# Designing a minibinder for a peptidoglycan-binding domain-containing protein

The target was a peptidoglycan-binding domain-containing protein from Actinomycetes.

Target sequence: MTALQRAILRCYSSTPAASRIRSSGGADGIYGDGTVWAVRWLQANRLGVSADGVYGPDTRAAMRWPDYWRDPSDGSIDFIDCYNPPF

Starting binder sequence: MSLVELMKRLARDENGDREAKKSMLRSFERSLSADSEELPYVRAVLEALEFPPGEIISIRHKGYRFPVMSDGRIAVSQ

A model of the two together, with the target as the first chain:
């Protein structure tokens, strides 16, 4: 759950969804009313899926996620961009 | 077979479970010589499959981006 909240904060930072997560205590790992609201907002306004506030496979597939480069030489992980992979 | 070809096959396997894909990657790893340039990359893919859910770990190799999620979903893009 924290990863969903972090993704909203990182990849949808300028939206009301991210604002609601911030005002609800940030990426606290709790799927509370603030997270339900944020997910519903994204579903309706960015994702084009059913806006039910429920994080499911369709929502996961439509979202952009923080994409990290893993450097094989030293094992470091570096944020690259926000990305919607063709899963 | 190359790692690129293996990753493309794993990406097409929409129903393959995470453990089956890990087994194929470990088998590929074992087939490589100790100085293979692909060895660090196949290991990075295996590690990505152990990461916490909900994050994408991309391995970039030979001009491809291979997004990997720990639930076993793998994709290919350029």
């Amino acid at each position: 759950m924290t990863a969903l909240q972090r993704a909203i904060l990182r990849c949808y930072s300028s939206t009301p969804a991210a604002s609601r997560i911030r005002s609800s205590g940030g990426a606290d790992g709790i799927y509370g009313d603030g997270t339900v609201w944020a997910v519903r907002w994204l579903q309706a306004n960015r994702l084009g899926v059913s806006a039910d506030g429920v994080y499911g496979p369709d929502t996961r597939a439509a979202m952009r996620w923080p994409d990290y480069w893993r450097d094989p030489s030293d094992g470091s992980i570096d944020f690259i961009d926000c990305y919607n992979p063709p899963f | 077979m190359s790692l690129v070809e293996l990753m493309k096959r794993l990406a097409r396997d929409e129903n393959g479970d995470r453990e089956a894909k890990k087994s194929m990657l470990r088998s590929f790893e074992r087939s490589l010589s100790a100085d293979s340039e692909e060895l660090p990359y196949v290991r990075a893919v295996l590690e990505a499959l152990e990461f916490p859910p909900g994050e994408i770990i991309s391995i970039r190799h030979k001009g491809y981006r291979f997004p990997v999620m720990s639930d076993g979903r793998i994709a290919v893009s350029q």

All structures and outcomes described here were predicted by computer, not measured in an assay.

## The binder's first strand

The first mutant combined Ser58→Arg and Arg73→Trp. Ser58, in strand 1, hydrogen-bonded to target Asp67 and to the backbone of Tyr68 and Arg70, while the loop residue Arg73 lay against target Phe87. The pair probably impaired binding severely, according to the prediction, and was discarded. No reliable complex emerged. A long arginine may have disrupted the strand pairing, but either substitution could have been responsible.

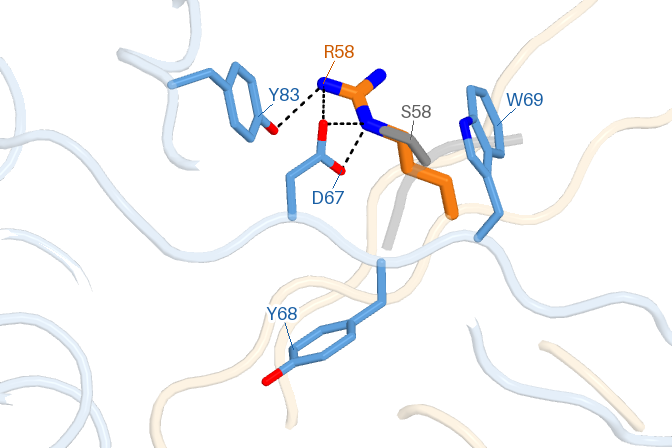
Ser58→Arg, with the old side chain in gray, the new one in orange, and target Asp67, Tyr68, Trp69 and Tyr83 in blue. Each close-up shows one of several predicted models, with close polar atoms joined by dashes; some don't hold up in repeat predictions, and the text doesn't count them.

Glu55→Met changed a strand 1 residue that only grazed target Ala3, Arg6 and Tyr68. It yielded a binder predicted to grip the target far more firmly than the starting design, and this became the best design so far. Met55 packed against target Tyr68, suggesting that a flexible, nonpolar side chain suited the aromatic ring better than a carboxylate did. Elsewhere, the binder gained packing against target Trp69, Pro72 and Tyr83, but lost a salt bridge to Asp81 and a hydrogen bond to Tyr83.

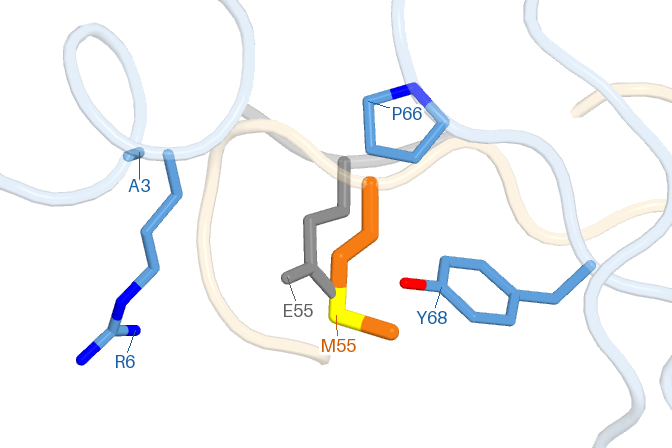
Glu55→Met beside target Ala3, Arg6, Pro66 and Tyr68.

## The loops and the third strand

Arg73→Phe was next paired with Ser77→Ile. Arg73 rested against target Phe87 and the like-charged target Arg60, while Ser77, in strand 3, now only brushed target Tyr83. After these substitutions, the binder showed a large loss in predicted affinity relative to the best design so far, and neither was kept. Phe73 lay against target Pro85 and Pro86 instead, and binder Ile77 scarcely reached Tyr83. Strand 2 also lost packing against target Tyr83 and Pro85, so the disturbance may have spread.

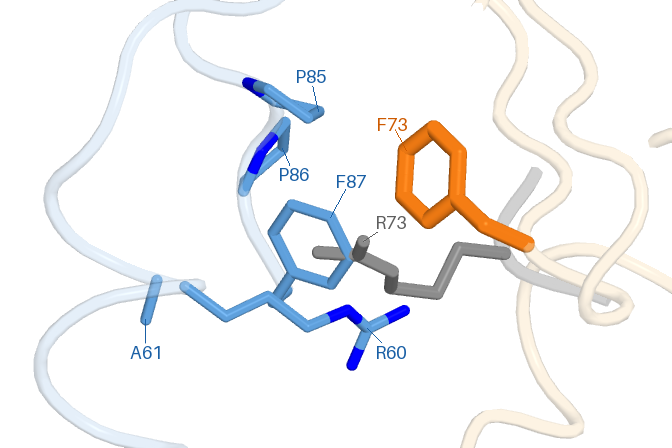
Arg73→Phe among target Arg60, Pro85, Pro86 and Phe87.

Another mutant carried Arg30→Lys and Phe51→Glu. Arg30, in helix 2, had no lasting target contact, whereas the loop residue Phe51 packed against target Ile77. The prediction was that the pair greatly impaired binding, and it was dropped. Lys30 remained out of contact, Glu51 only skimmed target Arg70 and Ile77, and binder Ile59 lost its contact with Arg70. A charge beside the target's nonpolar Ile77 was a plausible cause, although it was not tested alone.

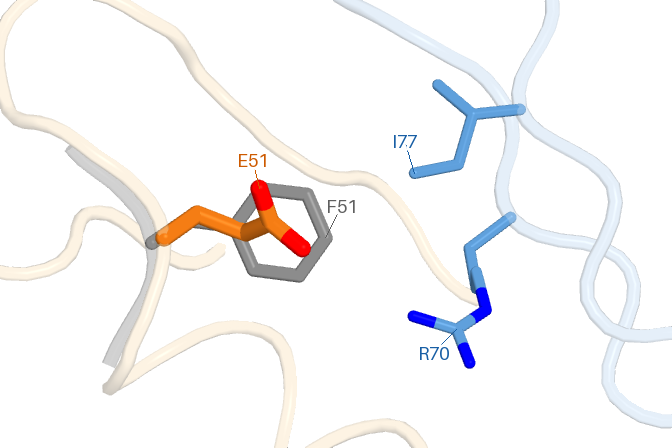
Phe51→Glu near target Arg70 and Ile77.

Pro52→Glu, at a loop position with no steady partner, was combined with Arg73→Phe, at the contact with target Arg60 and Phe87. The resulting binder was expected to hold the target far less firmly than the best design so far. Glu52 formed a salt bridge with target Arg6, but Phe73 again moved to target Pro85 and Pro86, and nearby packing was lost. Suspicion fell on the recurring phenylalanine, and both substitutions were set aside.

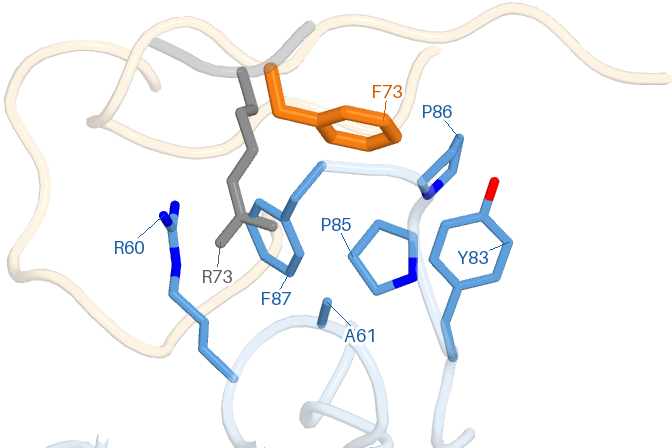
Arg73→Phe in the mutant also carrying Pro52→Glu, with target Arg60, Tyr83, Pro85, Pro86 and Phe87.

Ser36→Asp, in a loop, and Phe66→Leu, in strand 2, replaced residues that made no steady contact with the target. Afterward, the binder showed a loss in computed affinity relative to the best design so far, and the pair was rejected. Neither new residue engaged the target, so the contacts did not explain the result.

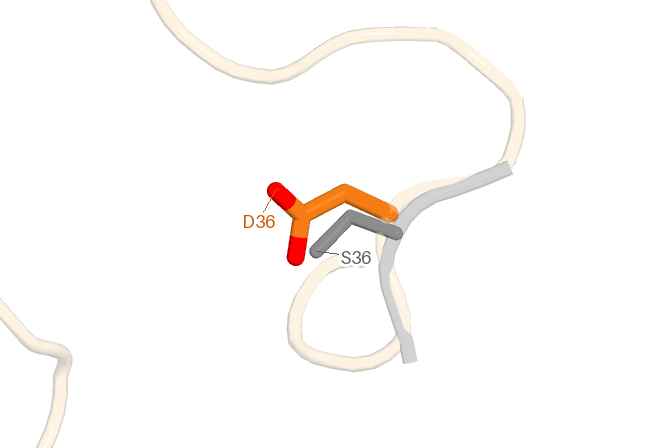
Ser36→Asp, with no target residue close enough to be drawn.

Ala75→Ser added a hydroxyl to a strand 3 residue nestled against target Pro86 and Phe87. As modelled, it probably impaired binding, so alanine stayed. Ser75 still touched Phe87 but no longer packed against Pro86. This nonpolar patch apparently preferred a plain methyl group to even a small polar side chain.

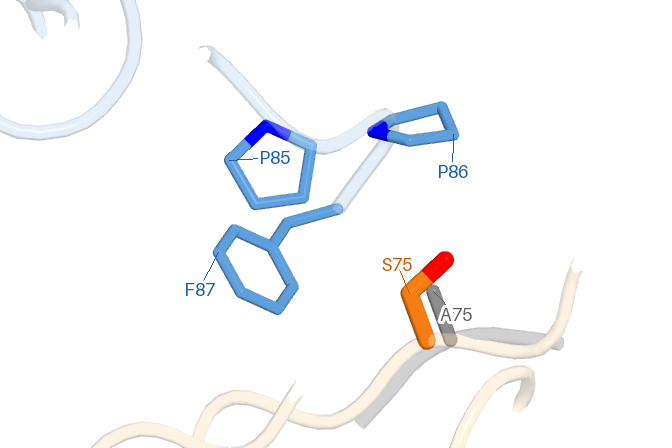
Ala75→Ser beside target Pro85, Pro86 and Phe87.

Arg73→Phe was then made alone, removing the arginine that lay against target Arg60 and Phe87. It yielded a binder predicted to grip far less firmly than the best design so far, and was not retained. Phe73 once more settled on target Pro85 and Pro86, while binder Pro67 lost its contact with Pro85 and binder Ala75 its contact with Phe87. Despite the neighboring positive charge, arginine's long, flexible chain seemed to fit where a rigid ring did not. This substitution could by itself account for both earlier losses in which it took part.

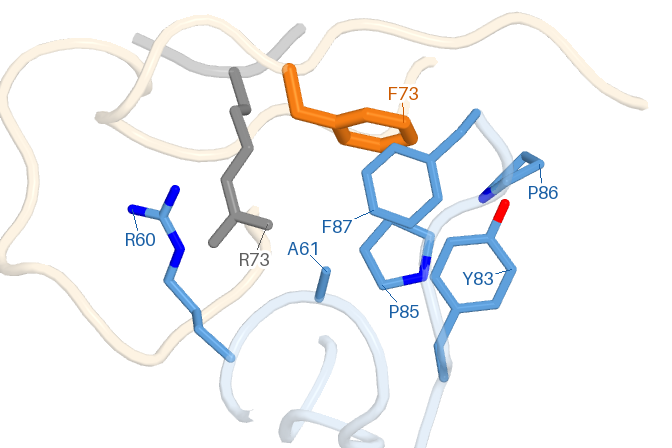
Arg73→Phe alone, with target Arg60, Tyr83, Pro85, Pro86 and Phe87.

## The third helix and the sheet

Glu47→Lys reversed the charge of a helix 3 residue that formed a salt bridge with target Arg70. After this substitution, predicted affinity fell below that of the best design so far, and glutamate was kept. Lys47 still packed against Arg70, but the salt bridge was gone, as was the contact between binder Ile59 and that arginine. Replacing attraction with repulsion was the likely cause.

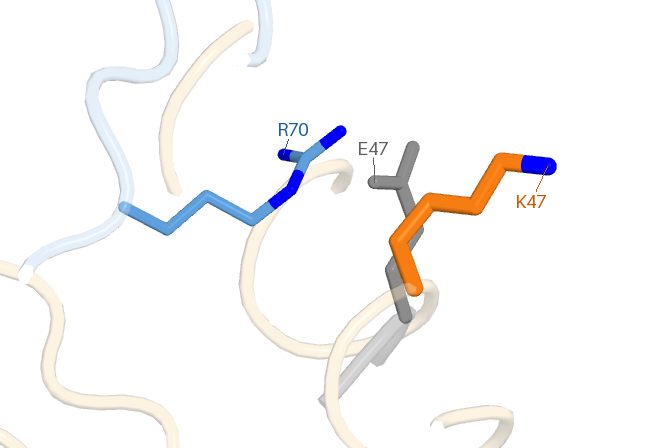
Glu47→Lys next to target Arg70.

Arg60→Ile, Asp71→Glu and Ile74→Tyr were introduced together. The binder's Arg60, in strand 1, lay against target Trp69, while its loop residues Asp71 and Ile74 lightly touched target Arg60 and Phe87, respectively. The combination was predicted to impair binding severely and was discarded. The binder could not be placed with confidence, leaving no contacts from which to assign a cause.

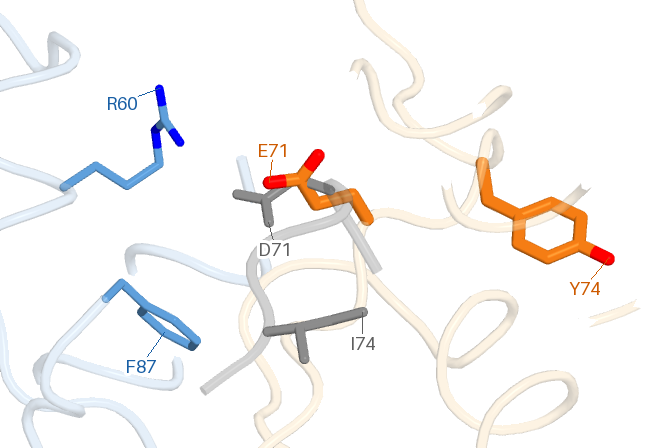
Ile74→Tyr and Asp71→Glu laid onto the earlier design's pose, near target Arg60 and Phe87.

Tyr41→Lys and Ala75→Phe altered the helix 3 contact with target Pro72 and the strand 3 contact with target Pro86 and Phe87. They produced a binder expected to grip far less firmly than the best design so far, and were not carried forward. Its bound position was uncertain. Phenylalanine may have crowded a site suited to alanine, although losing the tyrosine could also have mattered.

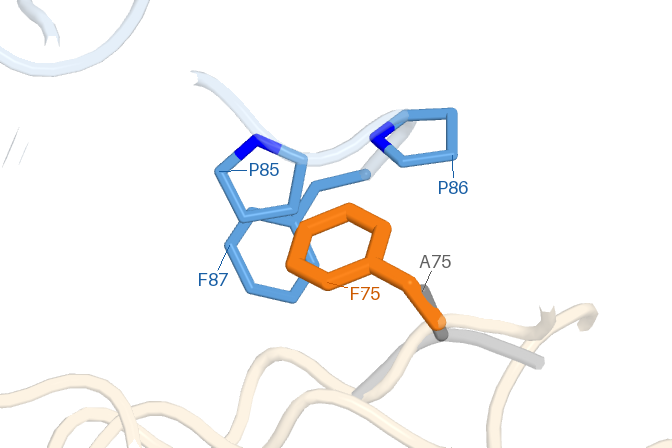
Ala75→Phe laid onto the earlier design's pose, with target Pro85, Pro86 and Phe87.

## The strands and their surroundings

Glu14→Ala and Asn15→Ser, in a loop without steady target contacts, accompanied Ser77→Ile, where serine only grazed target Tyr83. With these substitutions, the binder showed a gain in predicted affinity over the best design so far, and all three were carried forward. Ala14 and Ser15 stayed out of contact, but binder Ile77 packed against target Tyr83 and Pro86, as it had not done alongside Phe73. This nonpolar packing was the likeliest explanation, although no mutant isolated it.

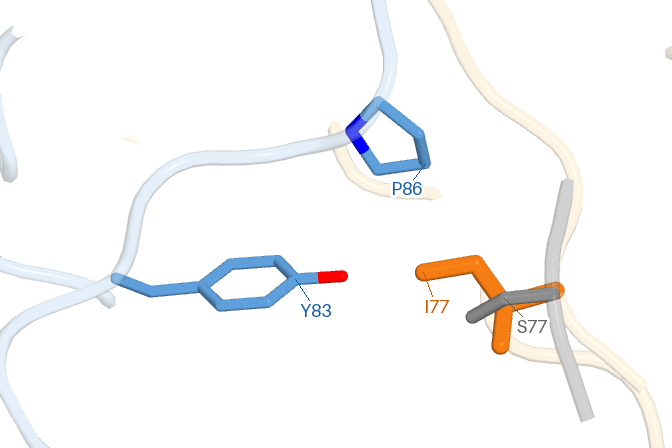
Ser77→Ile beside target Tyr83 and Pro86.

Ile57→Val and Ile74→Val each shortened a side chain by one carbon. Ile57, in strand 1, lay against target Tyr68 and Arg70, whereas Ile74 hardly touched target Phe87. In the prediction, the pair probably impaired binding greatly, so both isoleucines stayed. Val57 kept Arg70 but lost Tyr68, and Val74 remained marginal. Binder Ile59, Ala75 and Ile77 also lost packing, suggesting that one or both truncations had loosened the wider interface.

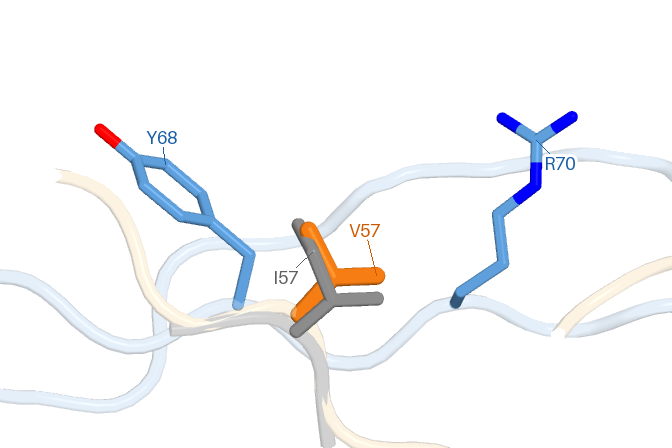
Ile57→Val with target Tyr68 and Arg70.

Pro40→Ala was paired with Ala75→Arg. Pro40, in helix 3, brushed target Pro72, and Ala75 sat against target Pro86 and Phe87. The mutant was computed to grip far less firmly than the best design so far and was rejected. Ala40 still grazed Pro72. Arg75 kept both contacts and added a hydrogen bond to the Pro86 backbone, but binder Ile77 came away from target Tyr83. Bulk at position 75 may have displaced the strand, though a contribution from Ala40 could not be excluded.

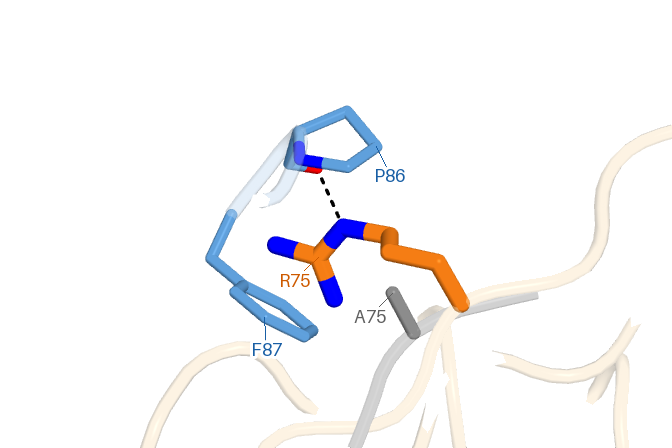
Ala75→Arg beside target Pro86 and Phe87.

The next mutant carried Ile56→Trp and Met69→Ala. Ile56, in strand 1, packed among target Trp65, Asp67, Tyr83 and Pro85 and made backbone hydrogen bonds with Pro66 and Tyr68. The loop residue Met69 touched target Trp65 and Phe87. After these substitutions, the binder showed a large loss in predicted affinity relative to the best design so far, and both were dropped. No dependable complex was obtained. Tryptophan may have overfilled its site, alanine may have left a gap, or both.

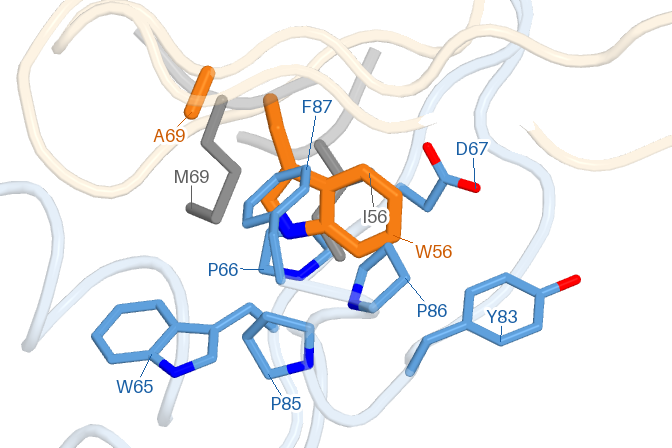
Ile56→Trp and Met69→Ala laid onto the earlier design's pose, among target Trp65, Asp67, Tyr83, Pro85 and Phe87.

Phe51→Met and Arg60→Glu replaced the binder residues lying against target Ile77 and Trp69, respectively. Together they were predicted to improve binding over the best design so far, and both were kept. Met51 only grazed Ile77, while Glu60 still packed against Trp69, so the contacts did not explain the gain or show which substitution produced it. Close packing at position 51 appeared dispensable, hinting that the earlier glutamate there had been unsuitable because of its charge.

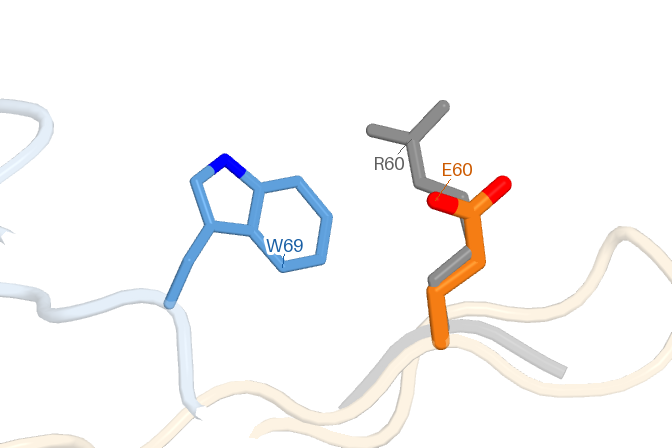
Binder Arg60→Glu beside target Trp69.

## The whole interface

The best design overall carried Glu14→Ala, Asn15→Ser, Phe51→Met, Glu55→Met, Arg60→Glu and Ser77→Ile. It had a confidently modelled interface and was predicted to bind far better than the starting design.

Final binder sequence: MSLVELMKRLARDASGDREAKKSMLRSFERSLSADSEELPYVRAVLEALEMPPGMIISIEHKGYRFPVMSDGRIAVIQ

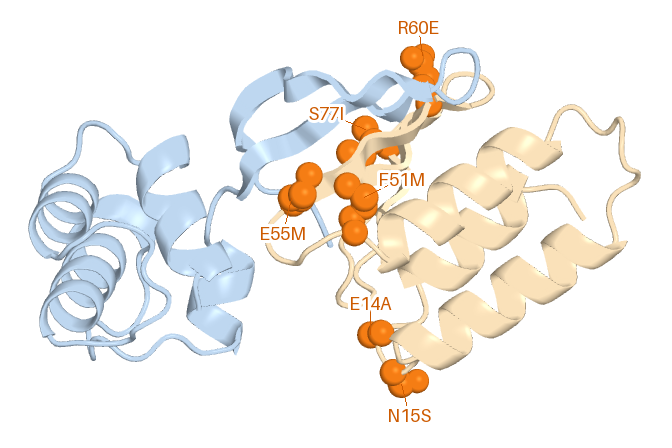
The final complex, with the target in pale blue, the binder in pale orange, and side chains that differ from the start as orange spheres.

The predictions favored a binder whose first strand paired with the backbone of target Pro66, Tyr68 and Arg70 through Ile56 and a small Ser58. Nonpolar Met55 and Ile57 covered target Tyr68, with Met55 providing the only gain traced to a single substitution. An acidic residue at binder position 47 complemented target Arg70. Around target Tyr83, Pro86 and Phe87, the favored binder offered a flexible Met69, a long Arg73, a small nonpolar Ala75 and, probably to its benefit, a hydrophobic Ile77.

The predictions disfavored lysine at binder position 47, phenylalanine at 73 and serine at 75. Less certainly, because the evidence came from combined substitutions, they also argued against bulkier residues at 56, 58 and 75, shorter ones at 57 and 69, and a negative charge at 51.